# Fitting a nanobody to a helical face of a GNAT acetyltransferase

The site on this bacterial GNAT family N-acetyltransferase mixes exposed nonpolar side chains with charged ones along its helices. A nanobody must cover the greasy surface without crowding it or stripping water from charges it cannot pair. All structures and binding outcomes here come from a prediction model rather than from experiment.

Target sequence: MEEDVVRRVFGGQVCLVVRMMPDERRIALEEAVALWRRSVKATHAFLTEEDIDSLVPSVMAGWLGVPELWSVRDAAGTMQAFMGIGGEMLEMLFVDPGWRGRGIGRALVELATGCRGVVRVDVNEQNPQAAGFYERMGFCVTGRSETDGEGRPFPLLHMVWCPGRFGAG

Starting nanobody: EVQLVESGGGLVQAGGSLRLSCVASGITLENQILAWYRQPPGNERDWVATIYEDITLYADSVKGRFTVSRDNAKNTLYLQMNSLEPEDTATYYCWDANSNIWGQGTLVTVSS

The predicted pose of the binder on its target:
């Protein structure tokens, strides 16, 4: 039996963790882009508004086309997070800024690595909070690129899930 | 072979209008995520507008002045540009995000 909807509690509120079907992705597209925009503005200070705007068509393509997509909706039905998976790669993970620190990101990454076969993620070097988060989740930096996937001068750290690395932290 | 070919650029006075076309061959545009970008002289390429099915999104700088549309029978993407300003001067490119194919661009010059 496949579980496409699971109830979870985040910050004292019951939320729905949903594996998104293609028709659901189209219906929620504008909401997802708006969530992505808020999240990136809050976490990627190195990007200008123009940099962010230039990514809108790519984010839409990722949202519609990524092989596996999960969302988190609060009790009012508002999307507060989503995660895109392409094979072994965590392609996208975005959490609403007002919902950070409630365990949503951890729960999604644990689903990705523990249940969905994810072993890789790329993060912007200029976003050290994200790199720290993935390190705490068991990822290790294995490489670096000078530019992002679109050739812009925003370096990426390449990380691999290495669960045998345990630490105090 | 997939190609996108822009046309309709030219010189226009501020306050004027211009309609750009992007004709596709080798691909059907109907279900694609399509966008217009523009590159002002000496600057980076900026996003202008996107269309997917009935959904359209616009950069703030063009909202209310520009309209993106698609004619599936002609396999053509359009950008209607109204109330043009000198700051709209740029080479305009169409882009199919699904295939990652760009057109060659068409120059729009808005004189004051």

Numbering is sequential along each chain, with no antibody scheme applied. In the starting model, nanobody framework residues Tyr37 and Trp47 lie against the target's Asp53–Pro57 stretch, while CDR2 reaches from target Arg26 across to Met60 and Leu64. Mutations are always in the nanobody, and each variant is built on the current lead, initially the starting design.

## 1. L57R

Leu57, in CDR2, rests against target Met60. With arginine there, the variant is inferior by the score and is dropped. No reliable pose emerges, but a charged group is plausibly a poor partner for methionine.

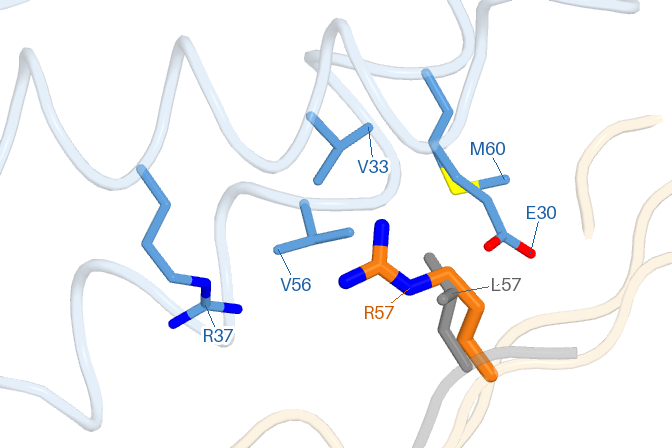
L57R near target Val33, Arg37 and Met60, with the old side chain gray, the new one orange and target residues blue. Dashes in these pictures mark polar contacts in a single prediction; the text follows the consensus of the predictions, so the two can differ.

## 2. T50W and I55P

In CDR2, Thr50 touches target Met60, and Ile55 meets target Leu29 and Glu30. The double variant scores as inferior, and its placement is uncertain. Tryptophan may be too bulky, or proline may distort the loop; the two effects cannot be separated.

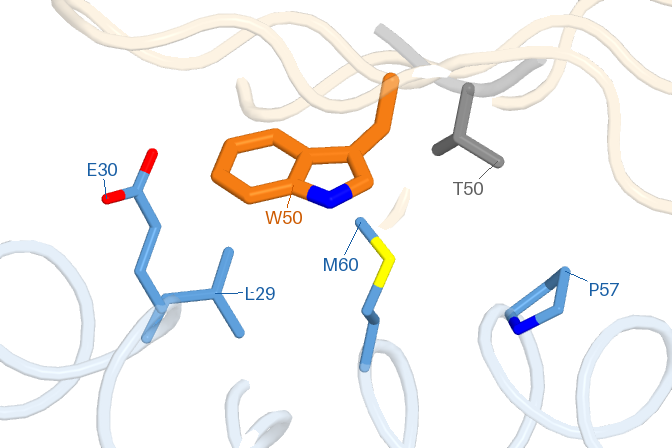
T50W beside target Pro57 and Met60.

## 3. Y52E

Tyr52 of CDR2 leans on target Leu64. The glutamate variant is inferior by the score. The model cannot dock it with confidence, though trading a ring for a carboxylate would be expected to weaken a nonpolar contact.

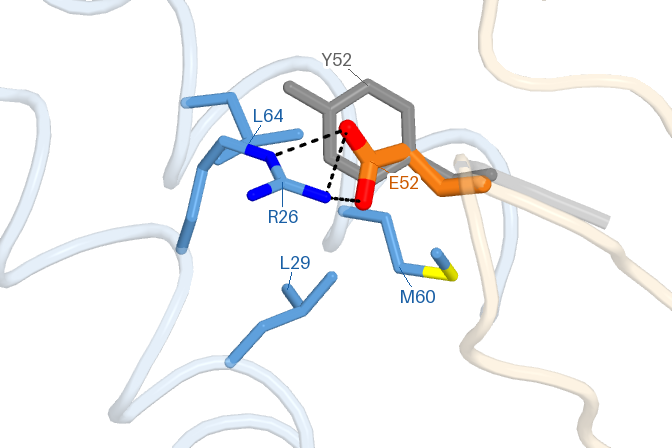
Y52E with target Arg26, Met60 and Leu64.

## 4. L57Y

Here tyrosine replaces the leucine lying against target Met60. The score marks this variant as inferior. Without a dependable pose, I can only suggest that the position suits a compact aliphatic group more than a broad ring.

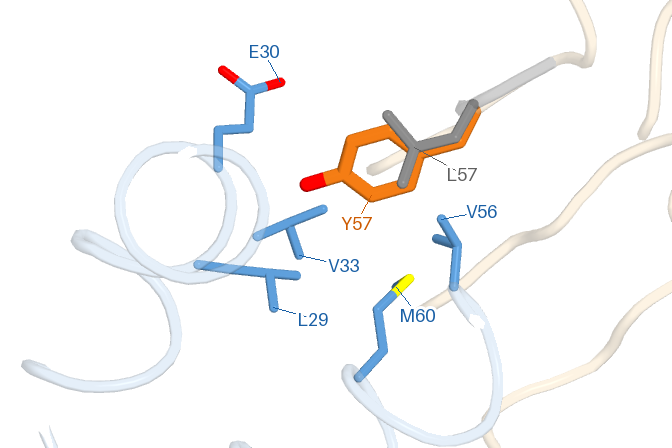
L57Y among target Glu30, Val33 and Met60.

## 5. Y52L and L57Y

This pair swaps the residues that contact target Leu64 and Met60, respectively. It is inferior by the score, leaving the starting design as the current lead. The pose is again unresolved. Since L57Y was unfavorable alone, we learn only that Leu52 does not rescue it.

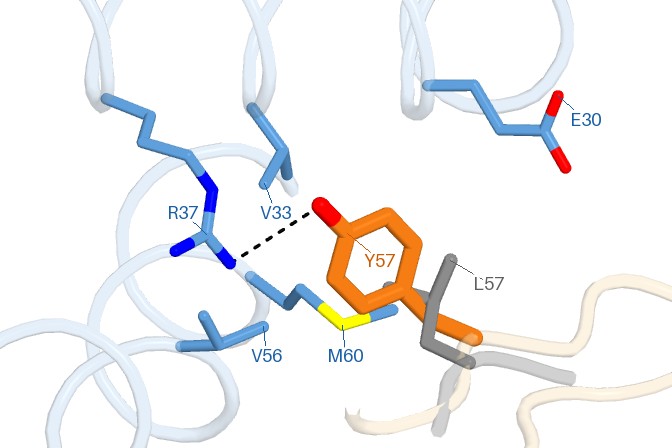
L57Y near target Val33, Val56 and Met60.

## 6. A97Y

Ala97, in CDR3, only grazes target Pro57 and Ala61. The tyrosine variant is far superior by the score and becomes the current lead.

The ring covers target Pro57, Ser58 and Ala61, probably filling space that a methyl group left open. Aromatic faces often stack well on proline. Neighbors adjust too: nanobody Ile33 trades target Leu64 for Pro57, and nanobody Ala35 leaves that proline. In CDR2, Tyr52 gains target Met60 and Leu57 gains target Glu30.

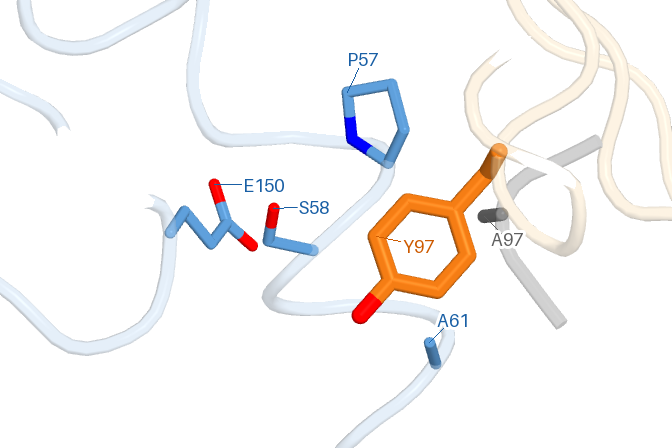
A97Y with target Pro57, Ser58 and Ala61.

## 7. Y52F

Tyr52 now touches target Met60 and Leu64, and this mutation removes its hydroxyl. The variant is comparable by the score, so tyrosine stays. Phe52 keeps only the Leu64 contact, while nanobody Thr50 picks up target Pro57. The hydroxyl appears dispensable.

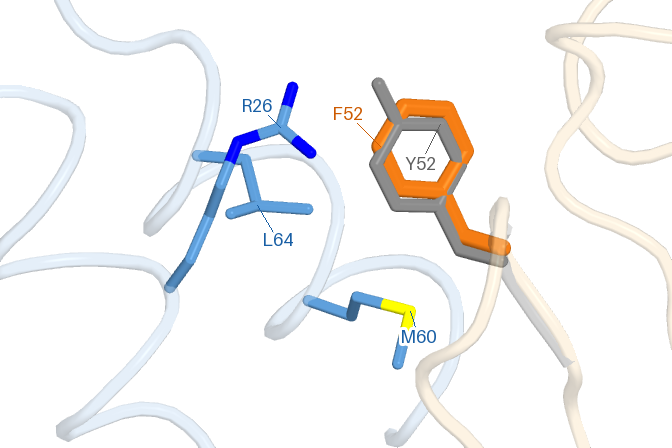
Y52F beside target Arg26, Met60 and Leu64.

## 8. L57I

Leu57 contacts target Glu30, Val33 and Met60 in the current lead. Isoleucine leaves the score essentially level and is not adopted. It retains Val33 and Met60, suggesting that either isomer can cover these nonpolar residues.

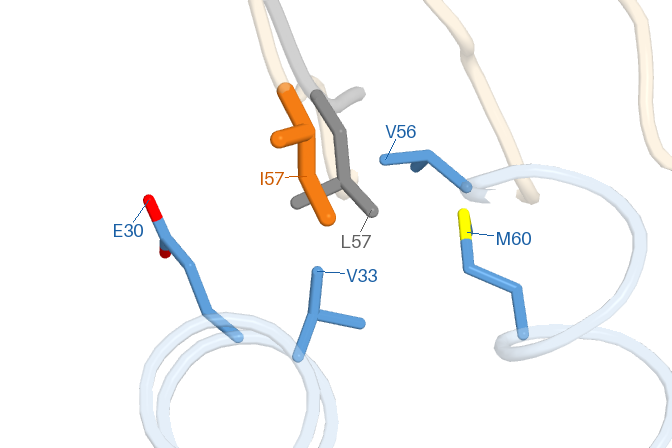
L57I against target Val33 and Met60.

## 9. T50A

Thr50, lying on target Met60, is trimmed to alanine. This variant is superior by the score and is carried forward. Ala50 still reaches Met60, although nanobody Tyr52 no longer does. With no contact gained, the explanation is uncertain, but a smaller side chain may ease a tight fit.

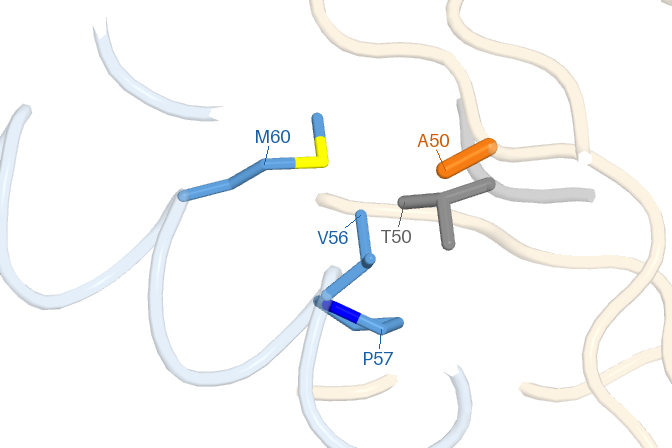
T50A near target Val56, Pro57 and Met60.

## 10. E30R and L57I

The nanobody's Glu30, in CDR1, has no persistent partner, while its Leu57 touches target Glu30, Val33 and Met60. Together the mutations are superior by the score, and both enter the current lead.

Ile57 keeps those contacts, and Arg30 finds no stable partner either. Nanobody Ile33 regains target Leu64, and a close approach between like charges, nanobody Asp46 and target Glu50, disappears. L57I was neutral on an earlier lead, which hints at a long-range benefit from the charge reversal near this acidic target. E30R is never tested alone, however, so the gain belongs to the pair.

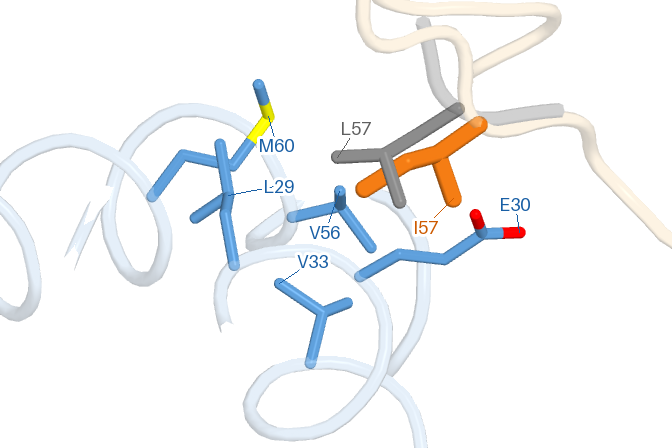
L57I with target Glu30, Val33 and Met60.

## 11. D54S and Y97F

Asp54 of CDR2 forms a salt bridge with target Arg26, and Tyr97 covers target Pro57, Ser58 and Ala61. By the score, the combination is inferior and is set aside. Ser54 makes no lasting contact, Phe97 keeps the tyrosine's partners, and nanobody Ile33 loses target Leu64. The missing salt bridge is a likely cost, but the missing hydroxyl could also matter.

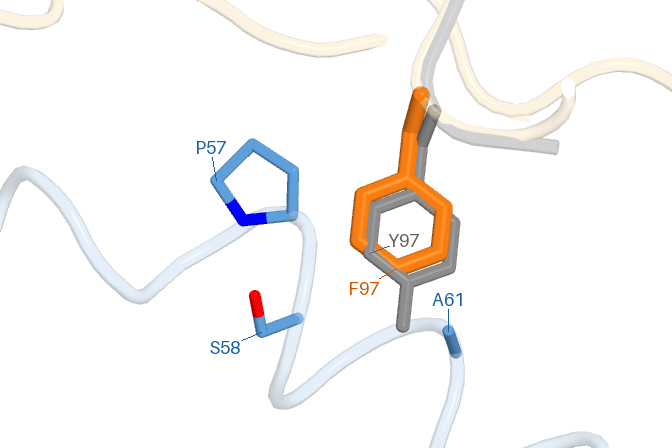
Y97F over target Pro57, Ser58 and Ala61.

## 12. Y52N

In the current lead, Tyr52 spans target Arg26, Leu29 and Leu64. Asparagine proves inferior by the score and is not kept. It touches only target Met60. Nanobody Glu53 loses its salt bridge to target Arg26, nanobody Ile55 shifts from that arginine to target Glu30, and nanobody Ile33 leaves target Leu64. Taken with the glutamate and phenylalanine results, this suggests that the ring supports the surrounding contacts.

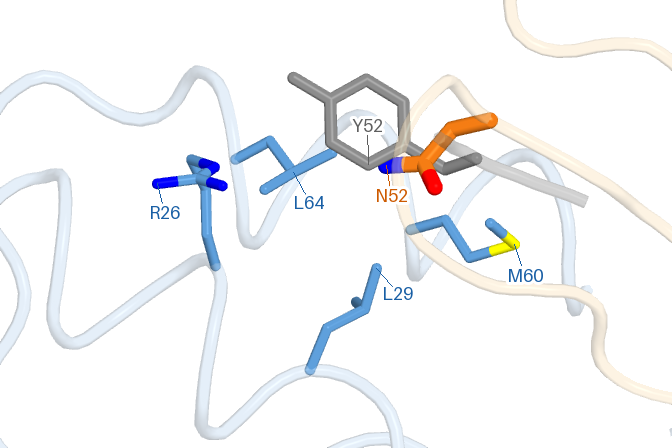
Y52N amid target Arg26, Leu29, Met60 and Leu64.

## 13. Y97W

Tryptophan replaces the tyrosine over target Pro57, Ser58 and Ala61. The variant is far inferior by the score, so Tyr97 remains. Trp97 keeps the same partners and even adds a hydrogen bond to Ser58. The contacts do not account for the decline; perhaps the larger ring fits only with strain.

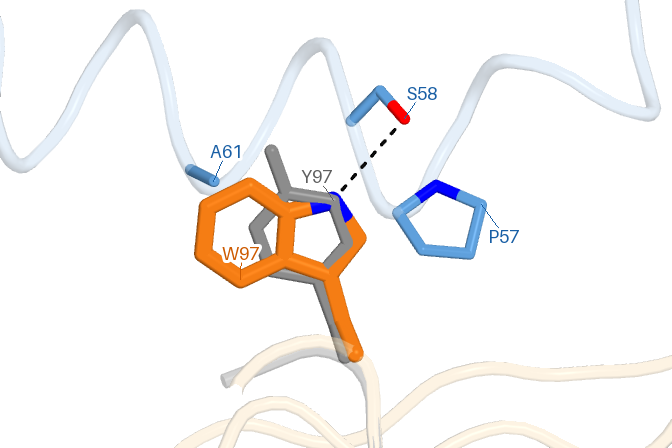
Y97W beside target Pro57, Ser58 and Ala61.

## 14. I33L

Ile33, in CDR1, contacts target Pro57, Met60, Ala61 and Leu64. Leucine scores as far inferior and is discarded. It no longer reaches Leu64, while in CDR2, Tyr52 loses target Leu29 and Ile57 loses target Glu30. The isomers are equal in size, so the position of the branch probably matters here.

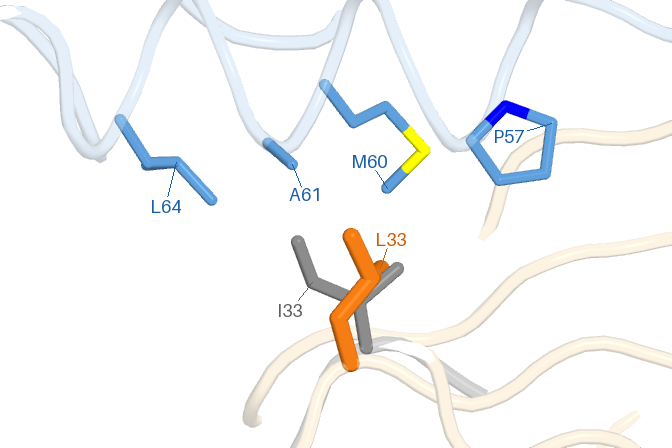
I33L with target Pro57, Met60, Ala61 and Leu64.

## 15. A50V

Ala50, which touches target Met60, grows to valine. The result is far inferior by the score, and alanine stays.

Val50 adds target Val56 and Pro57. However, nanobody Ile33 loses that proline, and nanobody Tyr37 loses both its packing against target Ser54 and its hydrogen bond to that residue's backbone. The added bulk seems to wedge the surfaces apart, consistent with alanine's advantage over threonine, which is similar in size to valine.

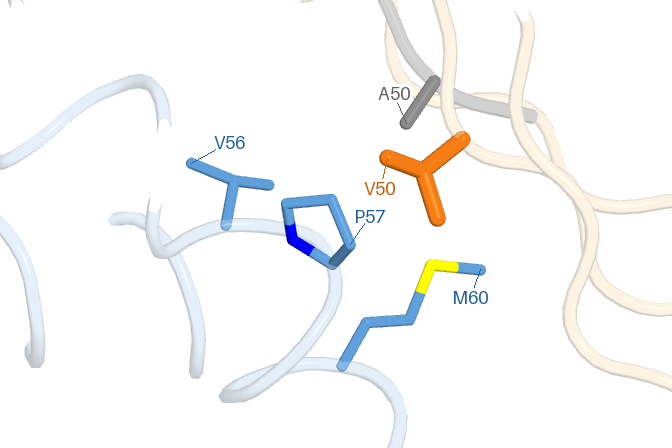
A50V against target Val56, Pro57 and Met60.

## 16. Y97S

Serine takes the place of the ring on target Pro57, Ser58 and Ala61. This variant is inferior by the score and is not retained. Ser97 holds no consistent contact, although nanobody Ala35 returns to target Pro57. Like alanine, serine is probably too short to cover this patch.

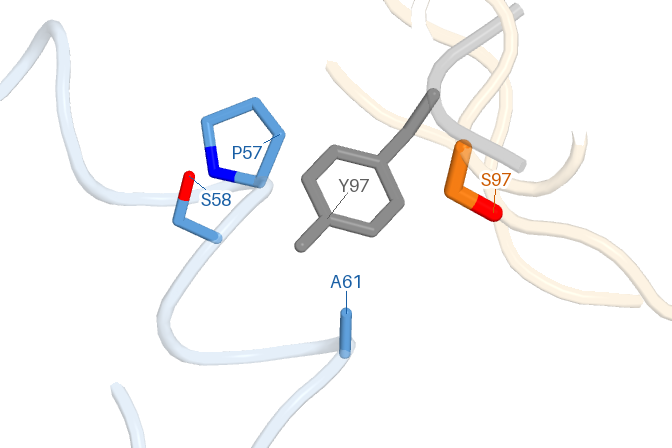
Y97S near target Pro57, Ser58 and Ala61.

## What this target wants from a binder

The best design is variant 10, carrying E30R, T50A, L57I and A97Y. It is far superior to the start by the score, and its interface is predicted with confidence.

Final nanobody: EVQLVESGGGLVQAGGSLRLSCVASGITLRNQILAWYRQPPGNERDWVAAIYEDITIYADSVKGRFTVSRDNAKNTLYLQMNSLEPEDTATYYCWDYNSNIWGQGTLVTVSS

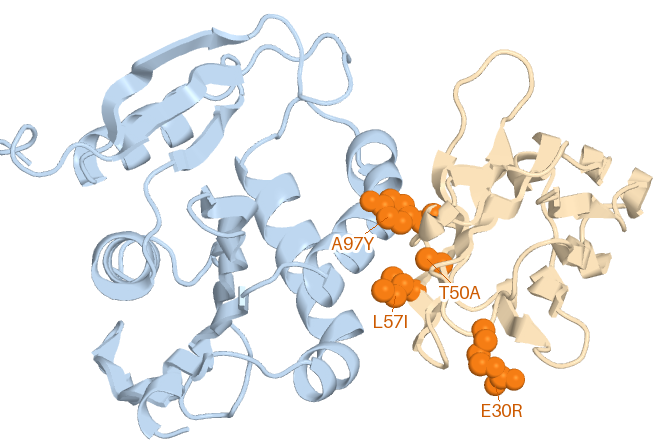
The final complex, with the target pale blue, the nanobody pale orange and side chains that differ from the start as orange spheres.

The predictions favor closely fitted nonpolar cover for target Pro57, Met60, Ala61 and Leu64. On the nanobody, that means tyrosine at 97, isoleucine at 33 and a small alanine at 50, along with tyrosine or phenylalanine at 52 and isoleucine or leucine at 57. Nanobody Tyr37, Trp47 and Trp95 also surround the target's proline, though they were never varied.

Around this core, the model pairs nanobody Glu53 and Asp54 with target Arg26, and nanobody Asp60 with target Arg37. These acids look worth keeping, although none was tested alone.

The predictions disfavor extra bulk at nanobody position 50, leucine at 33, small polar or acidic residues at 52, arginine or tyrosine at 57, and either tryptophan or very short side chains at 97. On this surface, a side chain's fit among its neighbors appears to matter more than how much of the target it touches.